# Reading an antibody interface with ribosomal protein eL27

The starting design is an antibody Fv modelled against eL27, a protein of the large ribosomal subunit, here from jawed vertebrates.

Target sequence: MGKFMKPGKVVLVLAGGYSGHKVVIMKNIDDGTSDRPYSHALVAGIDRYPQKVTAAMGKNKITKRSKIKSFVKVYKYIHLMPTRYSVDIPLDKSVINKDIFRDPALKCKAQREAKIKFEERYKTGQNKWFFQKLRF

Starting design: VH: QVQLVQSGAEVKKPGASVKVSCKAFGYNFLENLTHWVRQAPGQGLEWVGWINNYNPFIRYAQKFQGRVTMTRDTSISTAYMELSRLRSDDTAVYYCARSSLQLFFRIDSWGQGTMVTVSS VL: DIQMTQSPSSVSASVGDRVTIACQASQYIYNGLNWYQQRPGKAPQLLIYKASTLQSGVPSRFSGSGSGTDFTLTINSLQPEDFATYYCQQSHLLPYTFGGGTKLEIK

Co-folded model of the target and the binder:
């Protein structure tokens, strides 16, 4: 179980308001903590997915379509399903960590860090599977 | 032309085990989950569990925990469900079904079902 | 586990009628609800997923609505092939659970 939840792994959310969304593991906590005595993980994910872009588009159109709304959350392992995919997006762990949930300002900063890094990576064309919203 | 083809009907005595197979056609087996759902005669549907066909990430309904084992053989695109210590109330049609990994909640294709009869 | 309550358990209707089947979840499931049709002796077939999204190949006379805890399946202009048993299934939280079914019978 823990080997499938290592940092950088892409996993699917199975339950809750973000069910069906893709997230990246920031920190796996296989043995739990005193306040959460079960296996859980800190994740960063995509709330609102970017629109498709092409090399032919102008810079303004690419920027507008590349906007991402991100989220940061803790999930029990039972609500996550690992995938074969990993990403190497350089999310700053000093900004995105488990302590952010004690302070709304820290959570806002963490979500902004994730948003910035996801948007930068999306514009490169790398990690396409992570950024795809399936169908529709 | 997605198709799931299951093994044939089984008759078992209480205390025995049964293993049902489910061979996949027309889709990328490794990009999908296999679900198992049963239906007792004249009754509704009951989810038994799922297996991720790529990495055997498995979830069982609590009721079956300890008696059910789900496996797969990726070389022949086949999933299996084994139920042990059979009781008469395990008599049911057992279906396999699939969902794509990204739409795991959309169970969109079902096998024909395998009747398992448990009687003394 | 999330309990799914369907009503009615059976309904008699004529070809051309509009039929509505209700499904209620014991807790909030967002839009995590599927609808299935099952003819006697056959496997279930998916009609609708995510409460209101029609599965490919399913006739447009089928529609789903609702969110949260209360959901409905509507069949407009009932056809002879629609006489079957219908199940809702929550797809929000494992273990997935099904409603008890609604048998739709010809008048």
């Amino acid at each position: 179980m823990g080997k499938f939840m290592k940092p950088g792994k892409v996993v699917l959310v199975l339950a809750g308001g973000y069910s069906g969304h893709k997230v990246v593991i920031m920190k796996n906590i296989d043995d739990g903590t005193s306040d959460r005595p079960y296996s859980h993980a800190l994740v960063a994910g995509i709330d609102r997915y970017p629109q498709k872009v092409t090399a032919a588009m102008g810079k303004n159109k690419i920027t507008k379509r590349s906007k991402i709304k991100s989220f940061v959350k803790v999930y029990k392992y039972i609500h996550l399903m690992p995938t074969r995919y990993s990403v190497d997006i350089p999310l700053d762990k000093s900004v995105i960590n488990k302590d952010i949930f004690r302070d709304p300002a820290l959570k806002c900063k963490a979500q902004r860090e994730a948003k910035i890094k996801f948007e930068e990576r999306y514009k490169t064309g790398q990690n396409k599977w992570f950024f795809q919203k399936l169908r529709f | 032309q997605v198709q799931l083809v299951q093994s044939g009907a089984e008759v078992k005595k209480p205390g025995a085990s049964v293993k049902v197979s489910c061979k996949a056609f027309g889709y990328n087996f490794l990009e999908n989950l296999t679900h198992w759902v049963r239906q007792a005669p004249g009754q509704g549907l009951e989810w038994v569990g799922w297996i991720n066909n790529y990495n055997p990430f498995i979830r069982y309904a609590q009721k079956f925990q300890g008696r059910v084992t789900m496996t797969r053989d990726t070389s022949i695109s086949t999933a299996y469900m084994e139920l042990s210590r059979l009781r008469s109330d395990d008599t049911a049609v057992y279906y396999c079904a699939r969902s794509s990994l990204q739409l795991f909640f959309r169970i969109d294709s079902w096998g024909q079902g395998t009747m398992v009869t448990v009687s003394s | 586990d999330i309990q799914m309550t369907q009503s009615p358990s059976s309904v008699s209707a004529s070809v051309g009628d509009r039929v509505t089947i209700a499904c209620q979840a014991s807790q909030y499931i967002y839009n995590g609800l599927n609808w299935y049709q099952q003819r006697p002796g056959k496997a279930p077939q998916l009609l609708i997923y995510k409460a209101s999204t029609l599965q490919s190949g399913v006739p447009s006379r089928f529609s789903g609505s609702g969110s949260g805890t209360d959901f409905t399946l509507t069949i407009n202009s009932l056809q002879p092939e629609d006489f079957a048993t219908y199940y809702c299934q929550q797809s929000h939280l494992l273990p997935y659970t099904f409603g008890g079914g609604t048998k739709l019978e010809i008048k």

All structures and binding effects described here come from computational prediction, not from laboratory measurement. Numbering is sequential along each chain, with no antibody numbering scheme.

In the starting model, heavy-chain F104 lies against target L12, V13, L14, G20 and M81, while heavy-chain L33, W50, F57 and L101 also gather around that methionine. Heavy-chain E31 forms a salt bridge with target R84. Light-chain Y30 and H92 cover the target loop from A15 to G17. Each variant is built on, and compared with, the best design so far, called the template.

## 1. Light-chain G32N

What happens when this CDR-L1 glycine becomes asparagine?

Result: G32N is predicted to bind far more weakly, and the template stays. The glycine has no steady target contact, and the variant cannot be placed reliably on the target. An added side chain may crowd this version of the interface, but the contacts do not establish that.

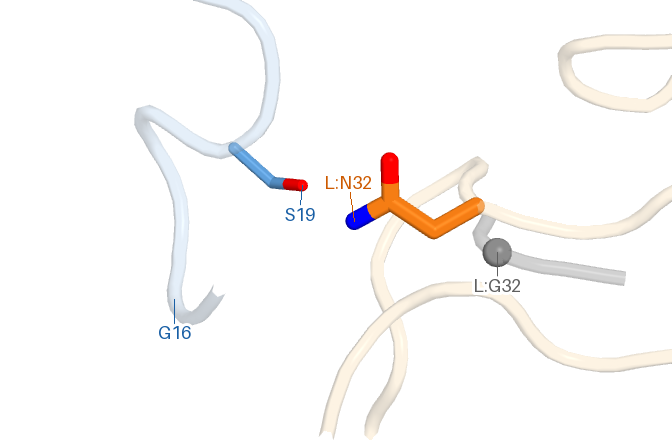
Light-chain G32N, with the old side chain in gray, the new one in orange, and target G16 and S19 in blue. These views use one predicted model apiece and draw its polar contacts as dashes; some don't hold up in repeat predictions, and the text doesn't count them.

## 2. Heavy-chain F57V/L101T/F104L

What do smaller side chains do in CDR-H2 and CDR-H3?

Result: F57V/L101T/F104L is computed to be strongly unfavorable and is dropped. All three original residues touch target M81, and heavy-chain L101 and F104 also reach target L12. The variant has no dependable binding geometry. Lost hydrophobic coverage is a plausible cause, though no single edit can be blamed.

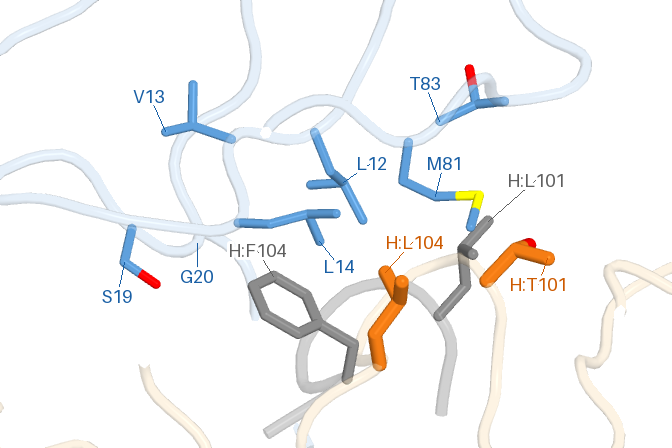
Heavy-chain F104L and L101T with target L12, V13, L14, G20, M81 and T83.

## 3. Light-chain L93W

How does tryptophan compare with leucine in CDR-L3?

Result: L93W is predicted to bind about as tightly as the template and is not kept. Leucine only grazes target A15 and H79, whereas tryptophan rests against both. Light-chain H92 gains a hydrogen bond to the target G16 backbone, but heavy-chain F104 loses target L12, so the changes may cancel.

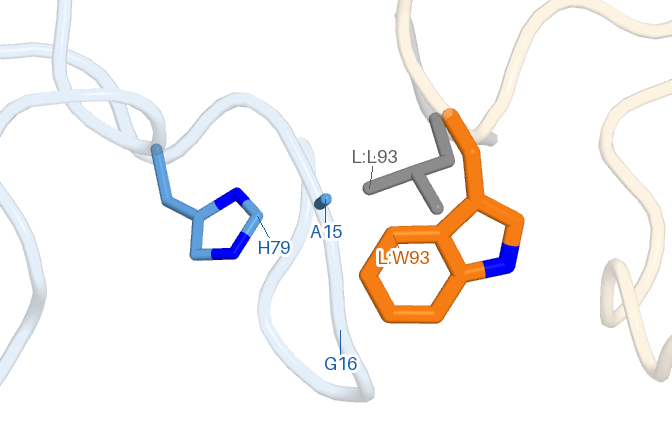
Light-chain L93W with target A15, G16 and H79.

## 4. Heavy-chain R59L

What follows from exchanging this CDR-H2 arginine for leucine?

Result: R59L is expected to be a much weaker binder, so arginine stays. It donates a hydrogen bond to the backbone of target Y77, which a leucine side chain cannot do. That loss may contribute, although the variant's placement is too uncertain to tell.

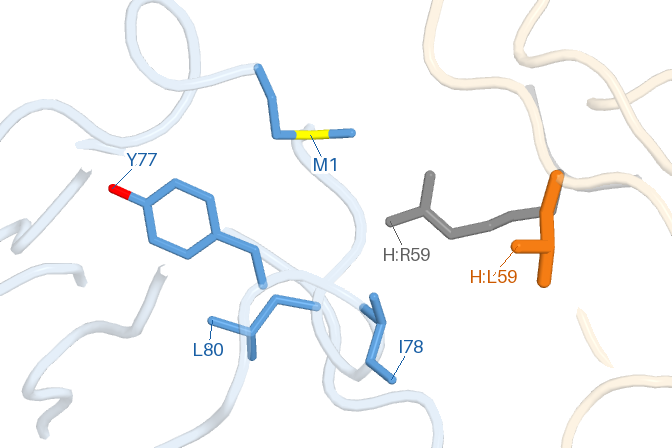
Heavy-chain R59L with target M1, Y77, I78 and L80.

## 5. Heavy-chain L101I

Does it matter where this CDR-H3 side chain branches?

Result: L101I is predicted to bind more tightly and becomes the template. Leucine sits against target L12, M81 and T83, while isoleucine only brushes L12 and M81. Light-chain T53 also loses target F136. These thinner contacts do not explain the gain; branching nearer the backbone may favor a useful loop shape.

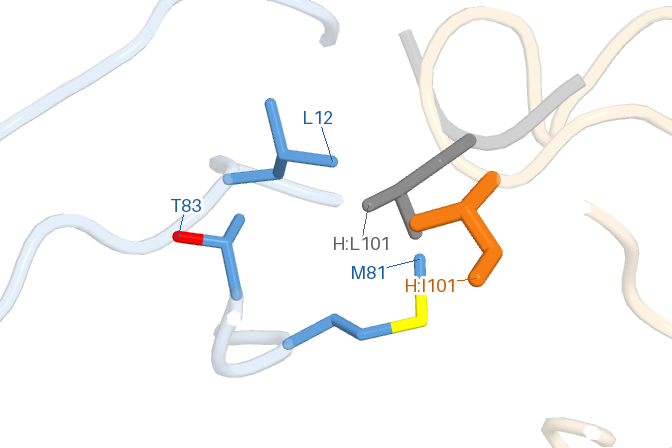
Heavy-chain L101I with target L12, M81 and T83.

## 6. Heavy-chain I101Y

What about tyrosine at the same position?

Result: I101Y is computed to be strongly unfavorable, and isoleucine is retained. The light touch on target L12 and M81 gives way to firmer contact with M81 and T83, while light-chain H92 loses target A15. The bulky ring may shift how the antibody sits.

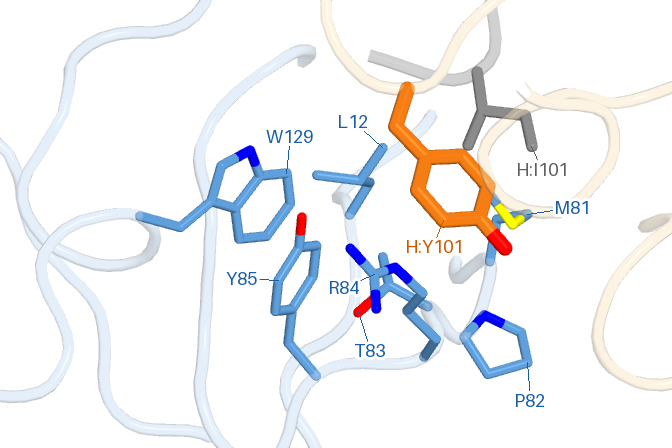
Heavy-chain I101Y with target L12, M81, P82, T83 and their neighbors.

## 7. Heavy-chain Y54D/N55L and light-chain H92F

How does a new charge combine with two new hydrophobic side chains?

Result: Y54D/N55L/H92F leaves predicted binding about the same, and the template stands. Heavy-chain D54 replaces tyrosine's packing against target R84 with a salt bridge. Heavy-chain L55 keeps target F4 and adds P82 and T83, while heavy-chain P56 and F57 gain target F4 and L14, respectively. Light-chain F92 keeps target G16 but loses A15, and light-chain Y30 loses target G16. Gains on one chain may offset losses on the other.

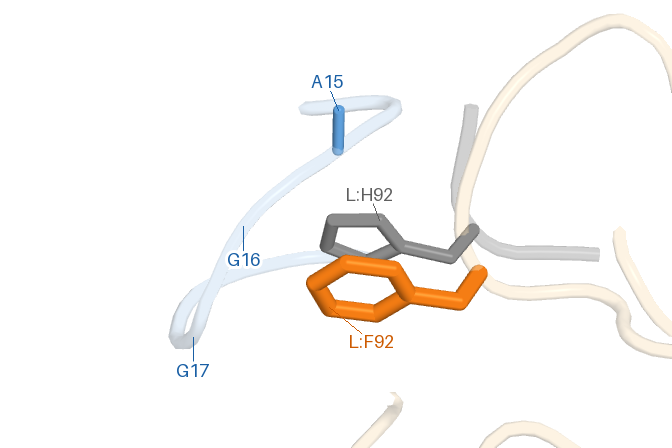
Light-chain H92F with target A15, G16 and G17.

## 8. Light-chain Y30V

What happens when valine replaces this CDR-L1 tyrosine?

Result: Y30V is predicted to bind far more weakly and is discarded. Tyrosine lies over target G16 and G17, and with valine no reliable complex emerges. Glycines leave their backbone exposed, which probably suits a flat ring better than a short, branched side chain.

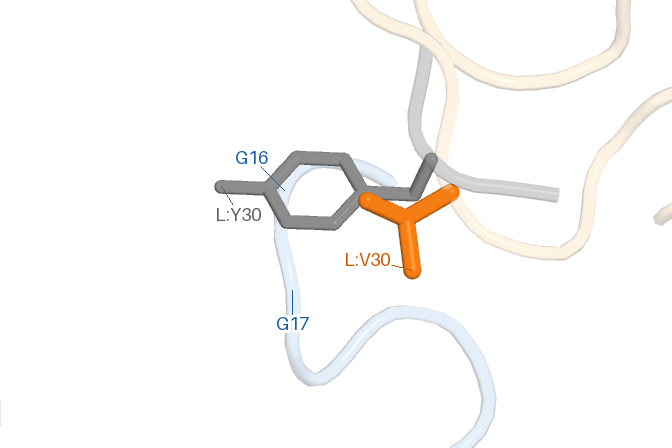
Light-chain Y30V with target G16 and G17.

## 9. Heavy-chain L33F/L103I and light-chain Y30F

What is the joint effect of three chemically conservative edits?

Result: L33F/L103I/Y30F is expected to be a far weaker binder and is not adopted. In the template, heavy-chain L33 touches target M81, heavy-chain L103 touches target F136, and light-chain Y30 covers target G16 and G17. The variant's contacts cannot be read with confidence. Added bulk, altered branching or the missing hydroxyl could each contribute.

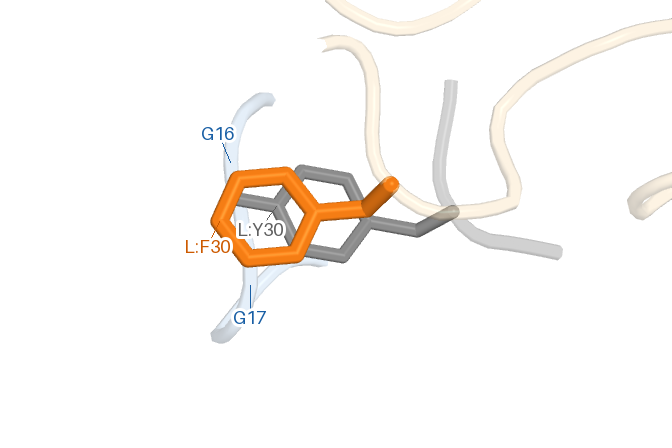
Light-chain Y30F with target G16 and G17.

## 10. Light-chain H92N

How does asparagine compare with histidine in CDR-L3?

Result: H92N is computed to be favorable and joins heavy-chain L101I in the template. Histidine leans on target A15 and G16, whereas asparagine hydrogen-bonds to the G16 backbone. Histidine makes such a bond in variant 3 without a net gain, so the compact amide's fit may matter as well as the bond.

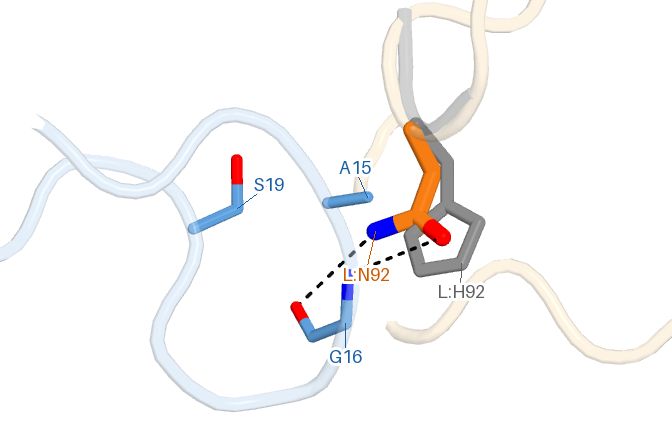
Light-chain H92N with target A15, G16 and S19.

## 11. Heavy-chain L103F

What does an aromatic ring do at this CDR-H3 position?

Result: L103F is computed to be roughly neutral, and leucine stays. The side chain's contact moves from target F136 to L134, and heavy-chain Q102 gains a hydrogen bond to target W129. Trading one hydrophobic partner for another appears to be an even exchange.

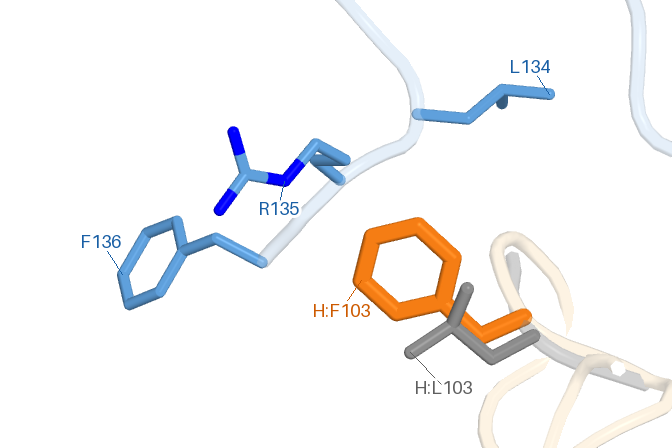
Heavy-chain L103F with target L134, R135 and F136.

## 12. Heavy-chain F104N

What happens when this CDR-H3 phenylalanine becomes asparagine?

Result: F104N is predicted to bind much more weakly and is set aside. The template's ring contacts target L12, L14, G20 and M81, while the variant finds no convincing position. A small polar amide probably cannot cover this nonpolar patch.

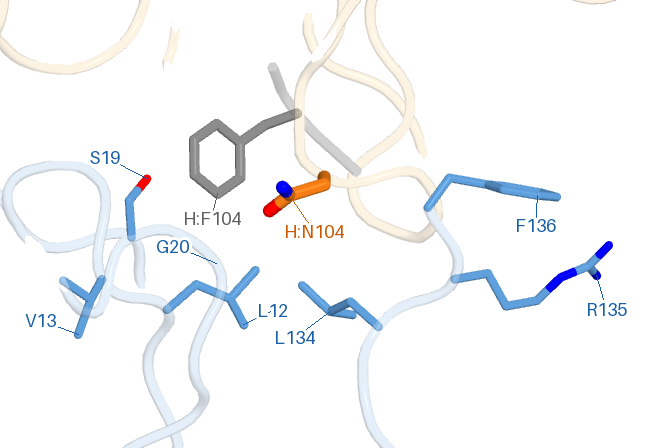
Heavy-chain F104N with target L12, V13, S19, G20 and L134 to F136.

## 13. Light-chain Y30H

How does histidine compare with tyrosine over the target's glycines?

Result: Y30H is expected to bind about equally well, so the template keeps tyrosine. Histidine preserves contact with target G16 and G17 and adds a hydrogen bond to the G17 backbone. Heavy-chain F105 also gains target G20. Set beside the valine variant, this suggests that a flat ring matters more than the extra bond.

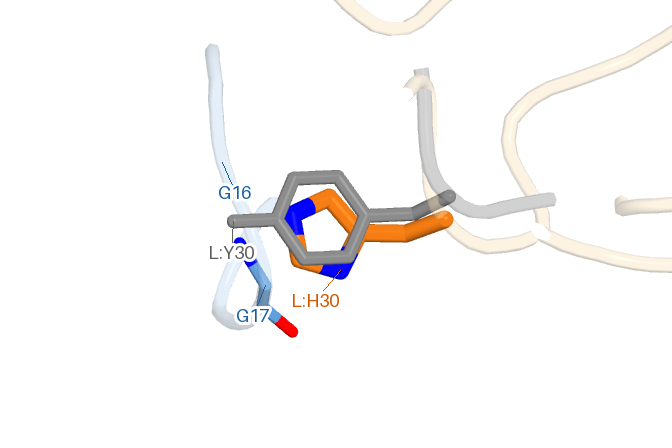
Light-chain Y30H with target G16 and G17.

## 14. Heavy-chain S100E/Q102E and light-chain G32N

What do two CDR-H3 glutamates do together with a CDR-L1 asparagine?

Result: S100E/Q102E/G32N is expected to be a stronger binder and becomes the template. Heavy-chain E100 forms a salt bridge with target R135, where serine has no steady contact. Heavy-chain Q102 touches target W129 and L134; its glutamate replacement keeps only W129 but also hydrogen-bonds to it. Light-chain N32, unlike glycine, hydrogen-bonds to the target G16 backbone. Heavy-chain F57 loses target M1.

The new polar contacts plausibly help, but no edit can be credited separately. G32N alone is strongly unfavorable in the prediction for variant 1, so either its effect depends on its surroundings or the other edits outweigh its cost.

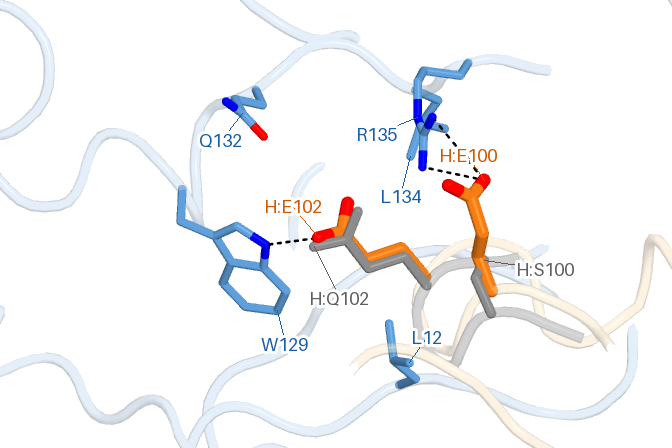
Heavy-chain Q102E and S100E with target L12, W129, Q132, L134 and R135.

## 15. Heavy-chain F104M

What happens when a flexible hydrophobic chain replaces the ring?

Result: F104M is computed to be strongly unfavorable and is not kept. Methionine retains target L12, L14, G20 and M81 but loses V13. Elsewhere, heavy-chain F57 regains target M1, heavy-chain R59 bonds to the target Y77 backbone, and light-chain N92 gains a backbone-to-backbone hydrogen bond with target G16. These contacts hardly explain so large a drop; the ring's rigid, broad shape may be what matters.

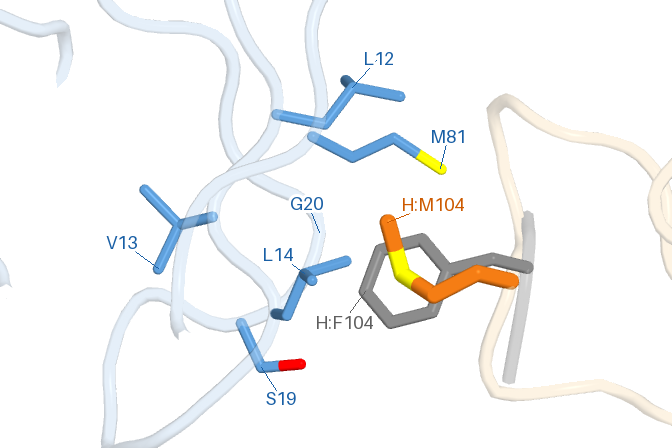
Heavy-chain F104M with target L12, V13, L14, S19, G20 and M81.

## 16. Heavy-chain F104D

What about aspartate at the same position?

Result: F104D is predicted to bind far more weakly, and phenylalanine remains. The ring spans target L12, V13, L14, G20 and M81, whereas the variant has no trustworthy placement. Burying a short, charged side chain against that surface would probably be costly.

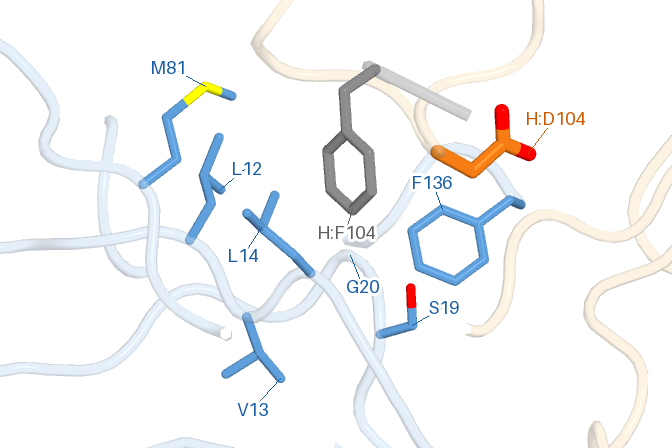
Heavy-chain F104D, laid onto the template's pose, with target L12, V13, L14, G20 and M81.

## What does this target want from a binder?

The best design overall is variant 14, predicted to bind far more tightly than the start, with a confidently modelled interface. It carries heavy-chain S100E/L101I/Q102E and light-chain G32N/H92N.

Final design: VH: QVQLVQSGAEVKKPGASVKVSCKAFGYNFLENLTHWVRQAPGQGLEWVGWINNYNPFIRYAQKFQGRVTMTRDTSISTAYMELSRLRSDDTAVYYCARSEIELFFRIDSWGQGTMVTVSS VL: DIQMTQSPSSVSASVGDRVTIACQASQYIYNNLNWYQQRPGKAPQLLIYKASTLQSGVPSRFSGSGSGTDFTLTINSLQPEDFATYYCQQSNLLPYTFGGGTKLEIK

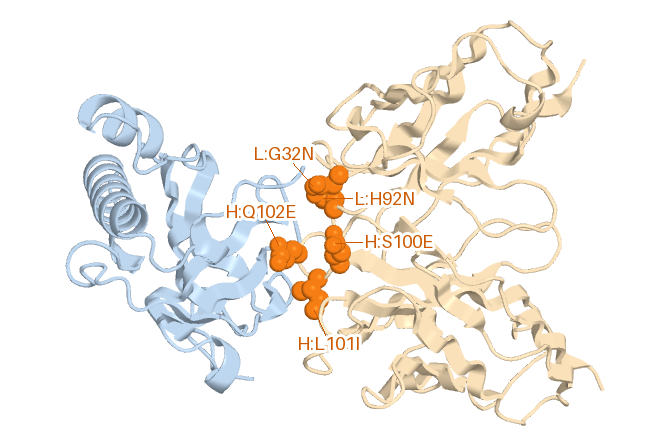
The whole final complex, with the target in pale blue, the binder in pale orange and the side chains that differ from the start as orange spheres.

The predictions favor a hydrophobic center: phenylalanine at heavy-chain 104 against target L12, V13, L14, G20 and M81, with heavy-chain L33, W50 and F57 covering the same patch. At heavy-chain 101, they prefer isoleucine to leucine.

Along the target's glycine loop, they favor a ring at light-chain 30, either tyrosine or histidine, and asparagine at light-chain 92 to bond with the exposed backbone. Glutamates at heavy-chain 100 and 102, facing target R135 and W129, are supported only as a set with light-chain N32. Heavy-chain 103 accepts leucine or phenylalanine, and light-chain 93 accepts leucine or tryptophan.

The predictions argue against methionine, asparagine or aspartate at heavy-chain 104, tyrosine at heavy-chain 101 and valine at light-chain 30. On the starting design, they also disfavor heavy-chain R59L and light-chain G32N alone. Added contacts do not reliably improve predicted binding; the favored pattern is a well-fitted aromatic center with matched polar partners around it.